Researcher: The target is a Bet v I/Major latex protein domain-containing protein from fabids: MAALTFTEEFTSTVEAKRLFTAMILEGDSLLPRLLPQVVKSIETIEGNGGPGTVKKLTFAEGQHVKHRIDALDKDNLTHSYTAIDGVILLDKFESIAYDIKFEATPGGGCKGTFVSKYFPKPDAEIKEEEIKEGKEKAAALYKVVEDYLVANPQACA

The starting design is a 63-residue minibinder: MSPRRRELEELGLTLEEQFRWALQVMRYLQEMGHPSEEASRLMDEALEVAREVVAEMRRRARQ

The two are predicted to dock like this:
């Protein structure tokens, strides 16, 4: 079945490498230690962080998500990963593939491009409004990260 | 100060750690797809914490 493809673009005055670092590369989760009532565990079940790595996030209520890292390029500021299992698939999708790129712009800022491809299960009834609502929340997250980096020039430098 | 941020302060987290906590909460709860009402409330709390941290950093930068 054909994928549903969505492209979102984002511009910022913040340098591309700083945004990529904050959004894509930032490190270990404090959540299982500090809020076990939300996130029970984050496990690398295959691989060591590079392409082919599978991570499983288990929520305290028992739901999970599995992501496979498909590509990570710190020099070109690109990242690709696929949700291969779990609640984000809404029992309607076989997988969701994400491709993310940050590009420097003249004057020191950046442009981010986020492509998502939703692969439906056979006979799945898909309402695109559900997908678009989730993307609005992602935009709020990116905005607050941008504000943080502006307020804290040393972060992710 | 929001109640959630106060809890993080009492745990000894720095402003950077509080922001990182909030970002991780928001990022992971977005992975749930269709969040429960409890998860939605926690998402809103995390965003509030993140915004409070940014505001505090801006206040310190003006001093």
């Amino acid at each position: 079945m054909a994928a549903l493809t969505f492209t979102e673009e984002f511009t910022s005055t913040v340098e591309a490498k700083r945004l990529f670092t904050a959004m894509i590369l930032e490190g270990d989760s404090l959540l299982p230690r500090l809020l076990p009532q939300v996130v029970k565990s984050i496990e690398t079940i295959e691989g060591n962080g590079g392409p082919g790595t599978v991570k499983k996030l288990t929520f305290a209520e028992g739901q999970h998500v599995k992501h496979r890292i498909d590509a990570l390029d710190k020099d070109n500021l690109t990242h690709s990963y696929t949700a291969i299992d779990g609640v984000i698939l809404l029992d309607k999708f076989e997988s969701i593939a994400y491709d993310i790129k940050f590009e420097a712009t003249p004057g020191g800022g950046c442009k981010g491009t986020f492509v998502s491809k939703y692969f439906p299960k056979p006979d799945a009834e898909i309402k695109e409004e559900e997908i678009k609502e989730g993307k609005e929340k992602a935009a709020a997250l990116y905005k607050v990260v941008e504000d943080y980096l502006v307020a804290n020039p040393q972060a992710c430098a | 100060m929001s109640p959630r941020r106060r809890e993080l302060e009492e745990l000894g987290l720095t402003l950077e750690e509080q922001f990182r906590w909030a970002l991780q909460v928001m990022r992971y709860l977005q992975e749930m797809g269709h969040p429960s009402e409890e998860a939605s409330r926690l998402m809103d709390e995390a965003l509030e914490v993140a915004r409070e941290v940014v505001a505090e950093m801006r206040r310190r930068a003006r001093q």

Where do they meet?

Modeller: The binder's second and third helices lie against a largely hydrophobic surface that includes the target's Leu35, Val38, Phe59, Leu141, Val144 and Tyr148. All structures and binding effects here are computed, not measured.

Researcher: What does Leu42Val do in the binder's third helix?

Modeller: Predicted binding is much stronger, and the change is kept. Leucine rests against the target's Val38, whereas valine meets its Leu35. Elsewhere, binder Met26 and Glu31 gain contacts with target Leu141 and Leu57, so the different shape may let the neighbouring helix settle better.

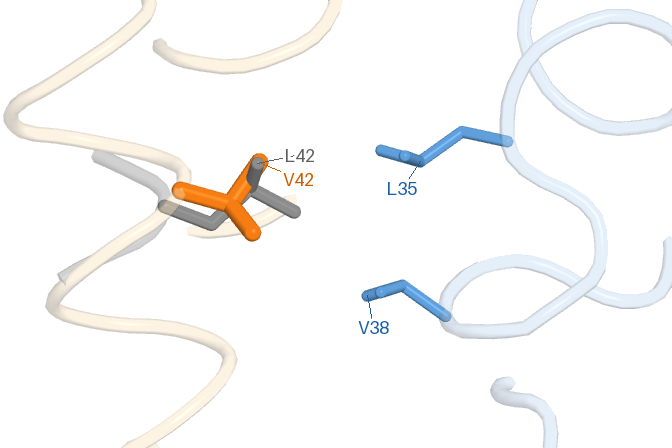
Leu42Val, with the old side chain gray, the new one orange, and target Leu35 and Val38 blue. The close-ups each come from a single predicted structure, whose polar contacts are dashed; only those that persist from model to model count as bonds in the text.

Researcher: And Glu17Tyr, in the second helix?

Modeller: It underperforms the best design so far by a wide margin in silico. The glutamate only grazes target Leu30, and the tyrosine variant cannot be placed reliably, so the contacts leave the loss unexplained.

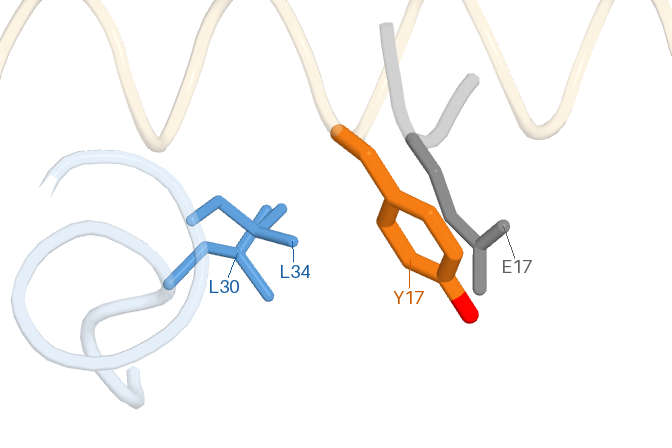
Glu17Tyr overlaid on the earlier pose, near target Leu30 and Leu34.

Researcher: What about Phe19Trp with Val54Tyr?

Modeller: Predicted binding is much weaker. Binder Phe19 nestles against target Val144, Val145 and Tyr148, and binder Val54 against Asp147 and Tyr148. No dependable complex emerges for the variant. Larger rings may crowd this shared patch, though either change could be responsible.

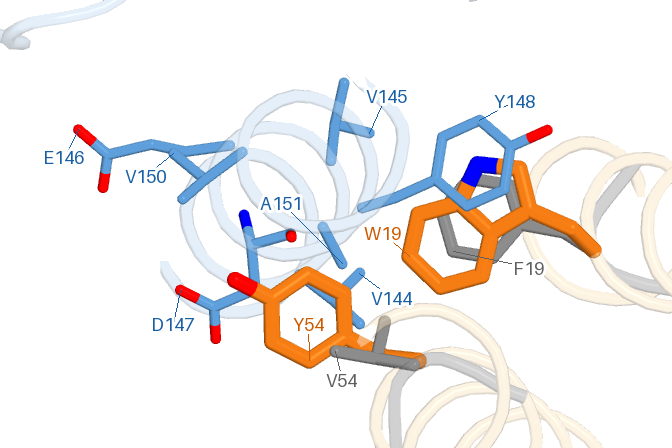
Phe19Trp and Val54Tyr overlaid on the earlier pose, near target Val144, Val145, Asp147 and Tyr148.

Researcher: How do Glu38Arg and Met43Phe fare in the third helix?

Modeller: This design outperforms in silico and becomes the best design so far, carrying both changes alongside Val42. Glu38 lies against target Val38, while arginine hydrogen-bonds to the backbone of target Gln37 and forms a salt bridge with Glu61. Phenylalanine leans on target Lys137, which methionine hardly reaches. Charge pairing and fuller packing may both help, but their shares cannot be separated.

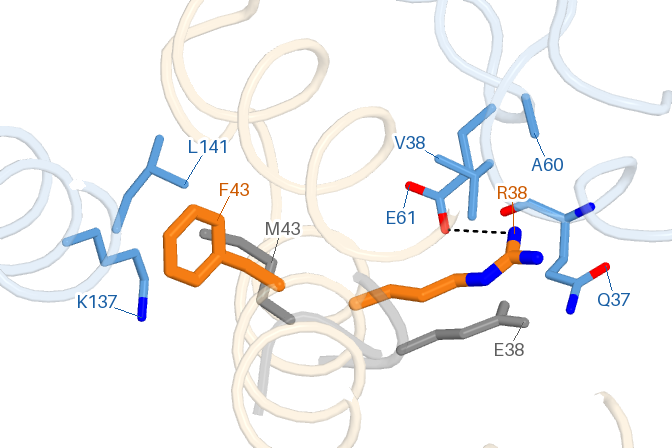
Glu38Arg and Met43Phe with target Gln37, Val38, Glu61 and Lys137.

Researcher: What follows from Arg51Leu, further along that helix?

Modeller: Much weaker predicted binding. Arginine only brushes target Ala140 and Val144, and leucine sits more closely against Val144. However, binder Pro35 and Ala39 lose target Gln63 and Phe59, which suggests that a local gain comes at the cost of the fit elsewhere.

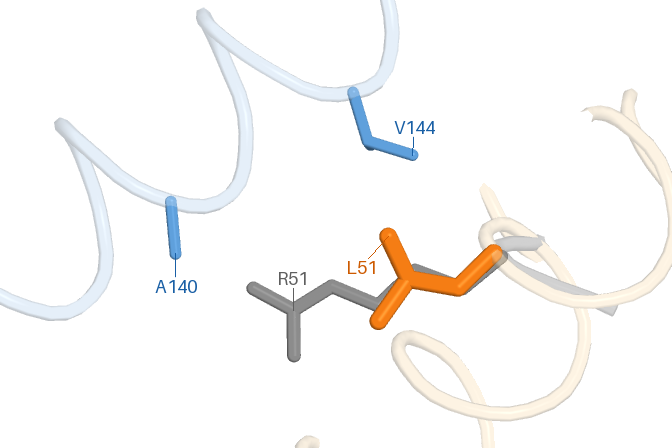
Arg51Leu beside target Ala140 and Val144.

Researcher: And Ser40Arg?

Modeller: Predicted binding is about the same, so serine stays. Its hydrogen bond from the third helix to target Glu133 becomes a salt bridge with some packing. Either polar partner seems to suit that carboxylate.

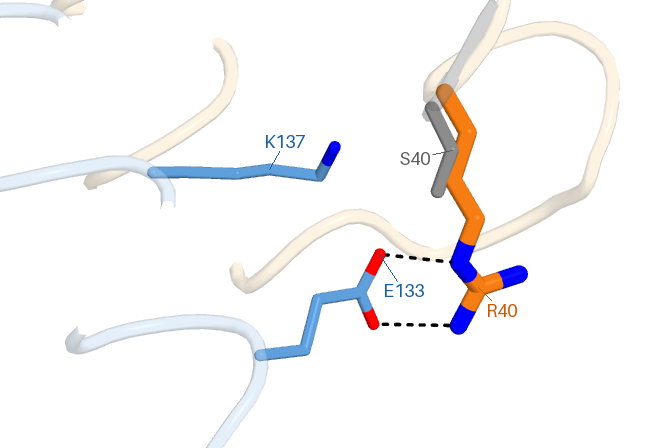
Ser40Arg with target Glu133 and Lys137.

Researcher: What happens with Arg38Asn?

Modeller: The design underperforms in silico. Asparagine hydrogen-bonds to target Glu61, but gives up the salt bridge and the contacts with target Gln37. As this change comes alone, it suggests that arginine's reach and positive charge are useful here.

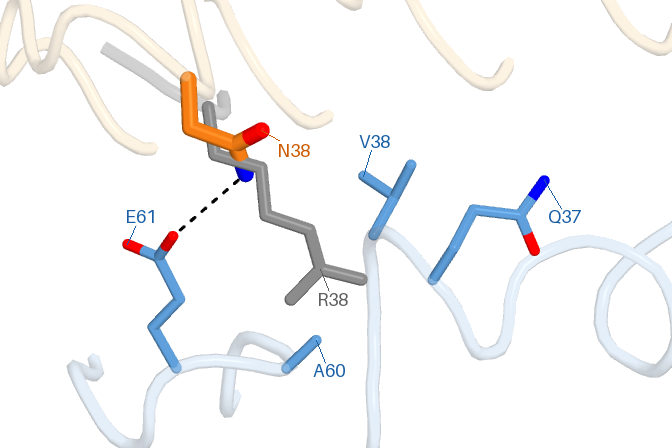
Arg38Asn near target Gln37 and Glu61.

Researcher: How about Glu16Val, early in the second helix?

Modeller: Binding is predicted to be far weaker. Glutamate makes only a glancing contact with target Tyr148, and the variant has no trustworthy placement. Valine is a poorer helix former, which might matter, but the contacts offer no explanation.

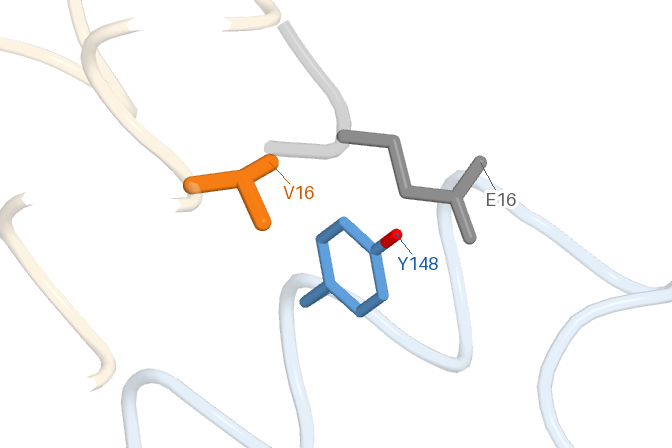
Glu16Val overlaid on the earlier pose, beside target Tyr148.

Researcher: And Leu23Lys, in the same helix?

Modeller: It underperforms heavily in silico. Leucine sits loosely by target Ala22, Leu141 and Val145, and how the lysine variant would dock is uncertain. Those neighbours are all nonpolar, so placing a charge among them is probably costly.

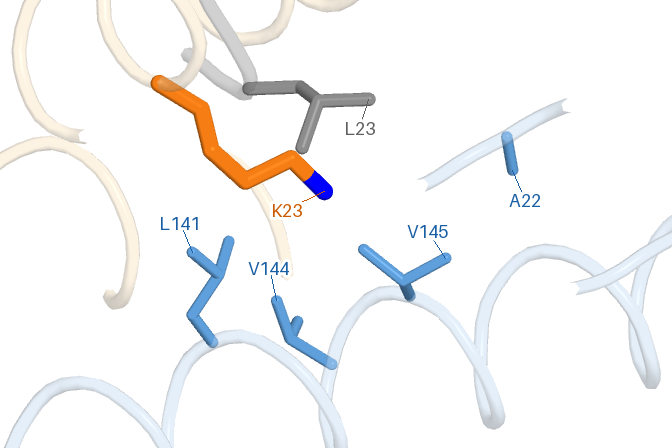
Leu23Lys overlaid on the earlier pose, among target Ala22, Leu141, Val144 and Val145.

Researcher: What do Met26Ile and Arg27Gln do together?

Modeller: They make predicted binding much weaker. Both methionine and isoleucine contact target Leu141 from the second helix. Arg27 hydrogen-bonds to the backbone of target Met23 and Glu26, whereas glutamine keeps the Met23 bond, loses Glu26 and touches Leu141. Binder Gln30 and Glu31 also lose hydrogen bonds. A thinner polar network may be the cause, without singling out either change.

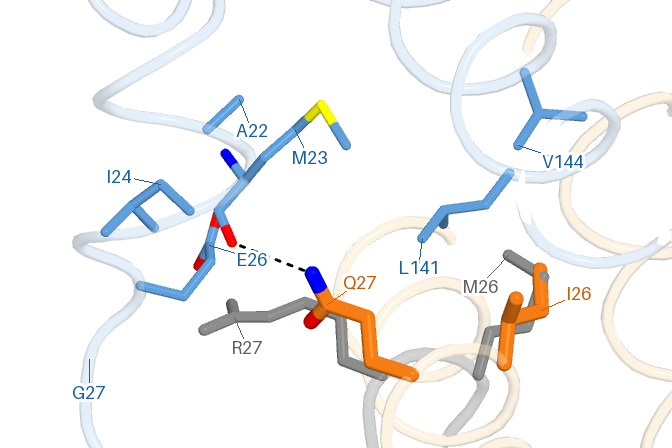
Met26Ile and Arg27Gln with target Met23, Glu26 and Leu141.

Researcher: What about Met32Ile with Leu47Tyr?

Modeller: The pair underperforms in silico. Binder Met32 stretches across the target's strand residues Leu57, Phe59, Gln63, His64 and Val65, while the shorter, branched isoleucine misses Gln63 and His64. Tyrosine retains leucine's contacts with target Ala140 and Val144. Lost reach is a plausible reason, although tyrosine's bulk could contribute.

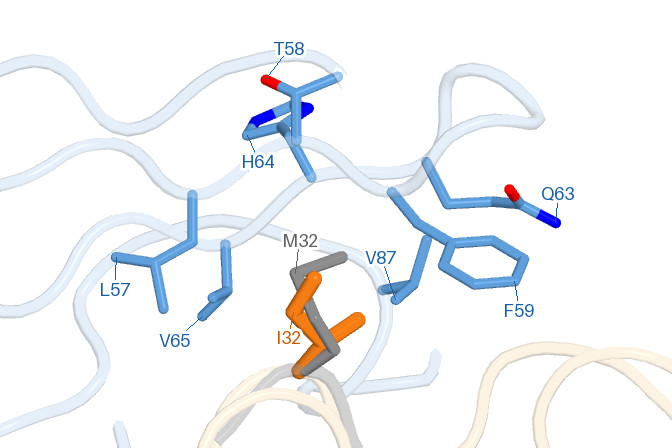
Met32Ile against target Leu57, Phe59, Gln63, His64 and Val65.

Researcher: And Arg27Tyr with Phe43Asp?

Modeller: Predicted binding is weaker. Tyrosine rests on target Leu25 in place of arginine's hydrogen bonds to the target backbone. Aspartate replaces phenylalanine's packing against target Lys137 with a salt bridge. That new charge pair apparently cannot make up for what the two changes remove.

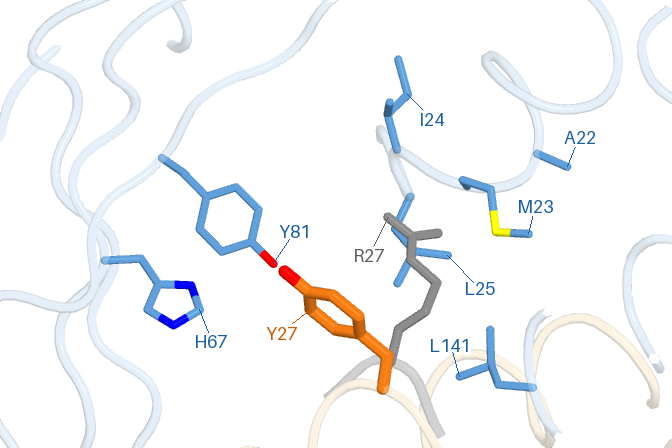
Arg27Tyr near target Met23 and Leu25.

Researcher: How does His34Tyr fare, in the loop after the second helix?

Modeller: It comes out roughly level in silico and is not kept. Histidine touches target Glu133 and Lys137, and tyrosine only Lys137. Binder Gln30 also loses target Gly134 and Ala138, so this region seems to tolerate some rearrangement.

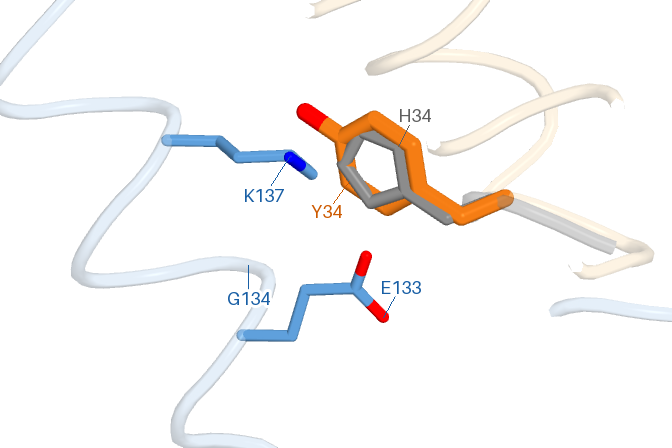
His34Tyr with target Glu133, Gly134 and Lys137.

Researcher: What about Leu11Trp, in the first helix, with Val42Met?

Modeller: Predicted binding is essentially unchanged, and neither is carried forward. Tryptophan meets target Leu34 as leucine does. Binder Val42 touches target Val38 in the best design so far, and methionine adds Gln37 and Phe59. Unless the changes offset each other, position 42 accepts a long, flexible chain, so valine's advantage over leucine may reflect shape more than size.

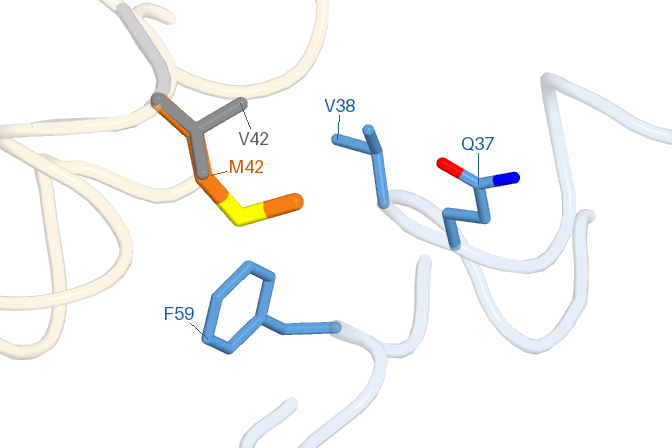
Val42Met beside target Gln37, Val38 and Phe59.

Researcher: And Gly33Trp, in the loop?

Modeller: In silico, it underperforms by a large margin. Tryptophan lies against target Ile88, which glycine scarcely reaches, but binder His34 loses target Lys137 and binder Pro35 loses Phe59. The loop may need glycine's small size or backbone freedom to position those neighbours.

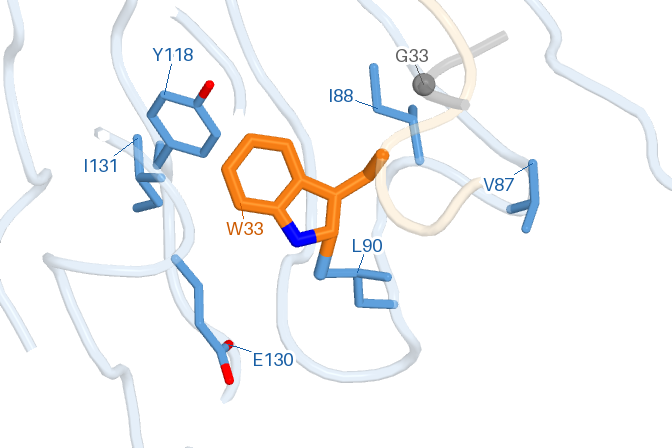
Gly33Trp near target Val87, Ile88 and Leu90.

Researcher: What comes of Phe19Ile with Glu31Gln?

Modeller: Weaker predicted binding. Isoleucine keeps target Tyr148 but loses Val144 and Val145. Glutamine still lies against target Leu57 and His67, though the backbone hydrogen bond with His67 disappears. Phenylalanine may be the best fit for its patch, but neither of its replacements appears alone.

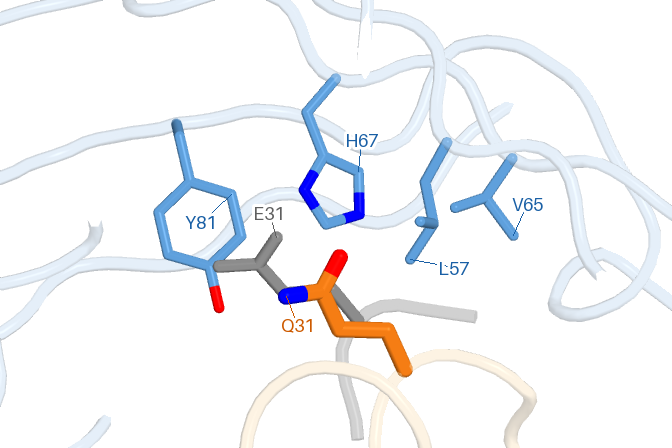
Glu31Gln with target Leu57, Val65, His67 and Tyr81.

Researcher: How about Arg27His with Met57Ile?

Modeller: This design underperforms the best design so far in silico. Histidine touches target Leu25 and forfeits arginine's bonds to the target backbone. In the third helix, isoleucine keeps target Tyr148 and trades Asn152 for Ala151. Each Arg27 replacement loses hydrogen bonding, which points to a role for arginine, although each has a companion change.

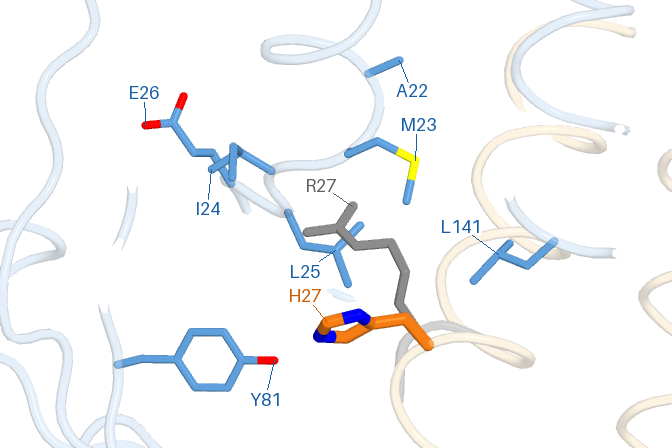
Arg27His near target Met23, Leu25 and Glu26.

Researcher: And Glu16Lys?

Modeller: Predicted binding is far weaker. Lysine, like glutamate, only skims target Tyr148, yet binder Leu29 and Pro35 lose target Phe59. Since valine also fares badly here, the negative charge may matter, though the local contacts do not show why.

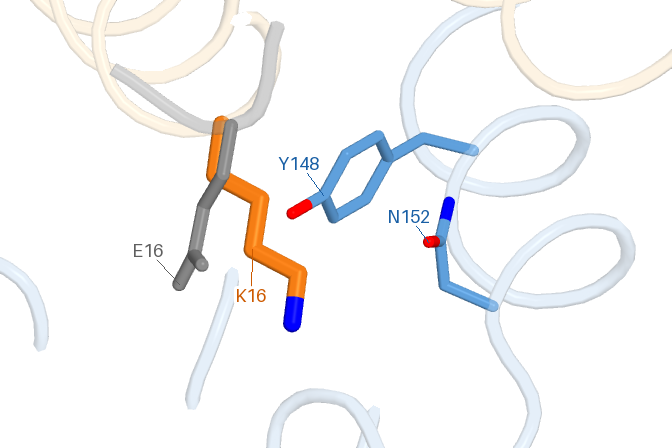
Glu16Lys beside target Tyr148 and Asn152.

Researcher: Which design is best overall?

Modeller: The one carrying Leu42Val, Glu38Arg and Met43Phe, with much stronger predicted binding than the start and a confidently modelled interface: MSPRRRELEELGLTLEEQFRWALQVMRYLQEMGHPSERASRVFDEALEVAREVVAEMRRRARQ

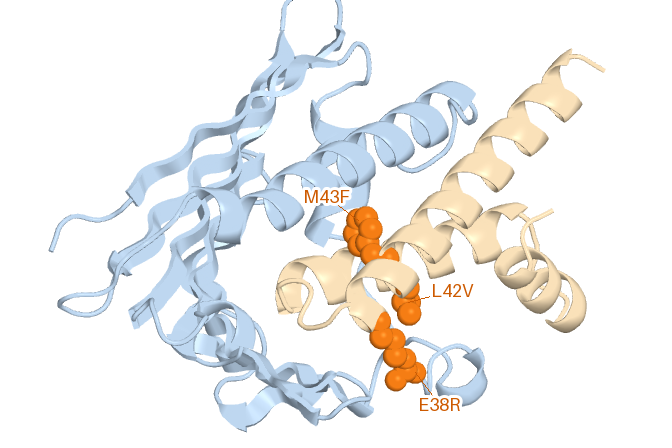
The whole complex, with the target pale blue, the binder pale orange, and side chains that differ from the start as orange spheres.

Researcher: What does this target want from a binder?

Modeller: The predictions favor well-fitted hydrophobic side chains along the binder's second and third helices: Phe19 against the target's Val144 and Tyr148 patch, nonpolar Leu23 nearby, flexible Met32 across the strands, and valine over leucine at 42. They also favor a long positive side chain at binder position 38, facing target Glu61. Binder Arg27 bonding to the target backbone and Phe43 against target Lys137 look useful too, though their support, like that for Phe19 and Met32, comes from paired changes.

Binder positions 34 and 40 allow some latitude, while Glu16, Glu17, Gly33 and Arg51 are best retained despite their sparse contacts. The predictions argue against a positive charge at 23, bulk at 33, enlarging 19 and 54 together, and gaining a local contact at the expense of the wider fit.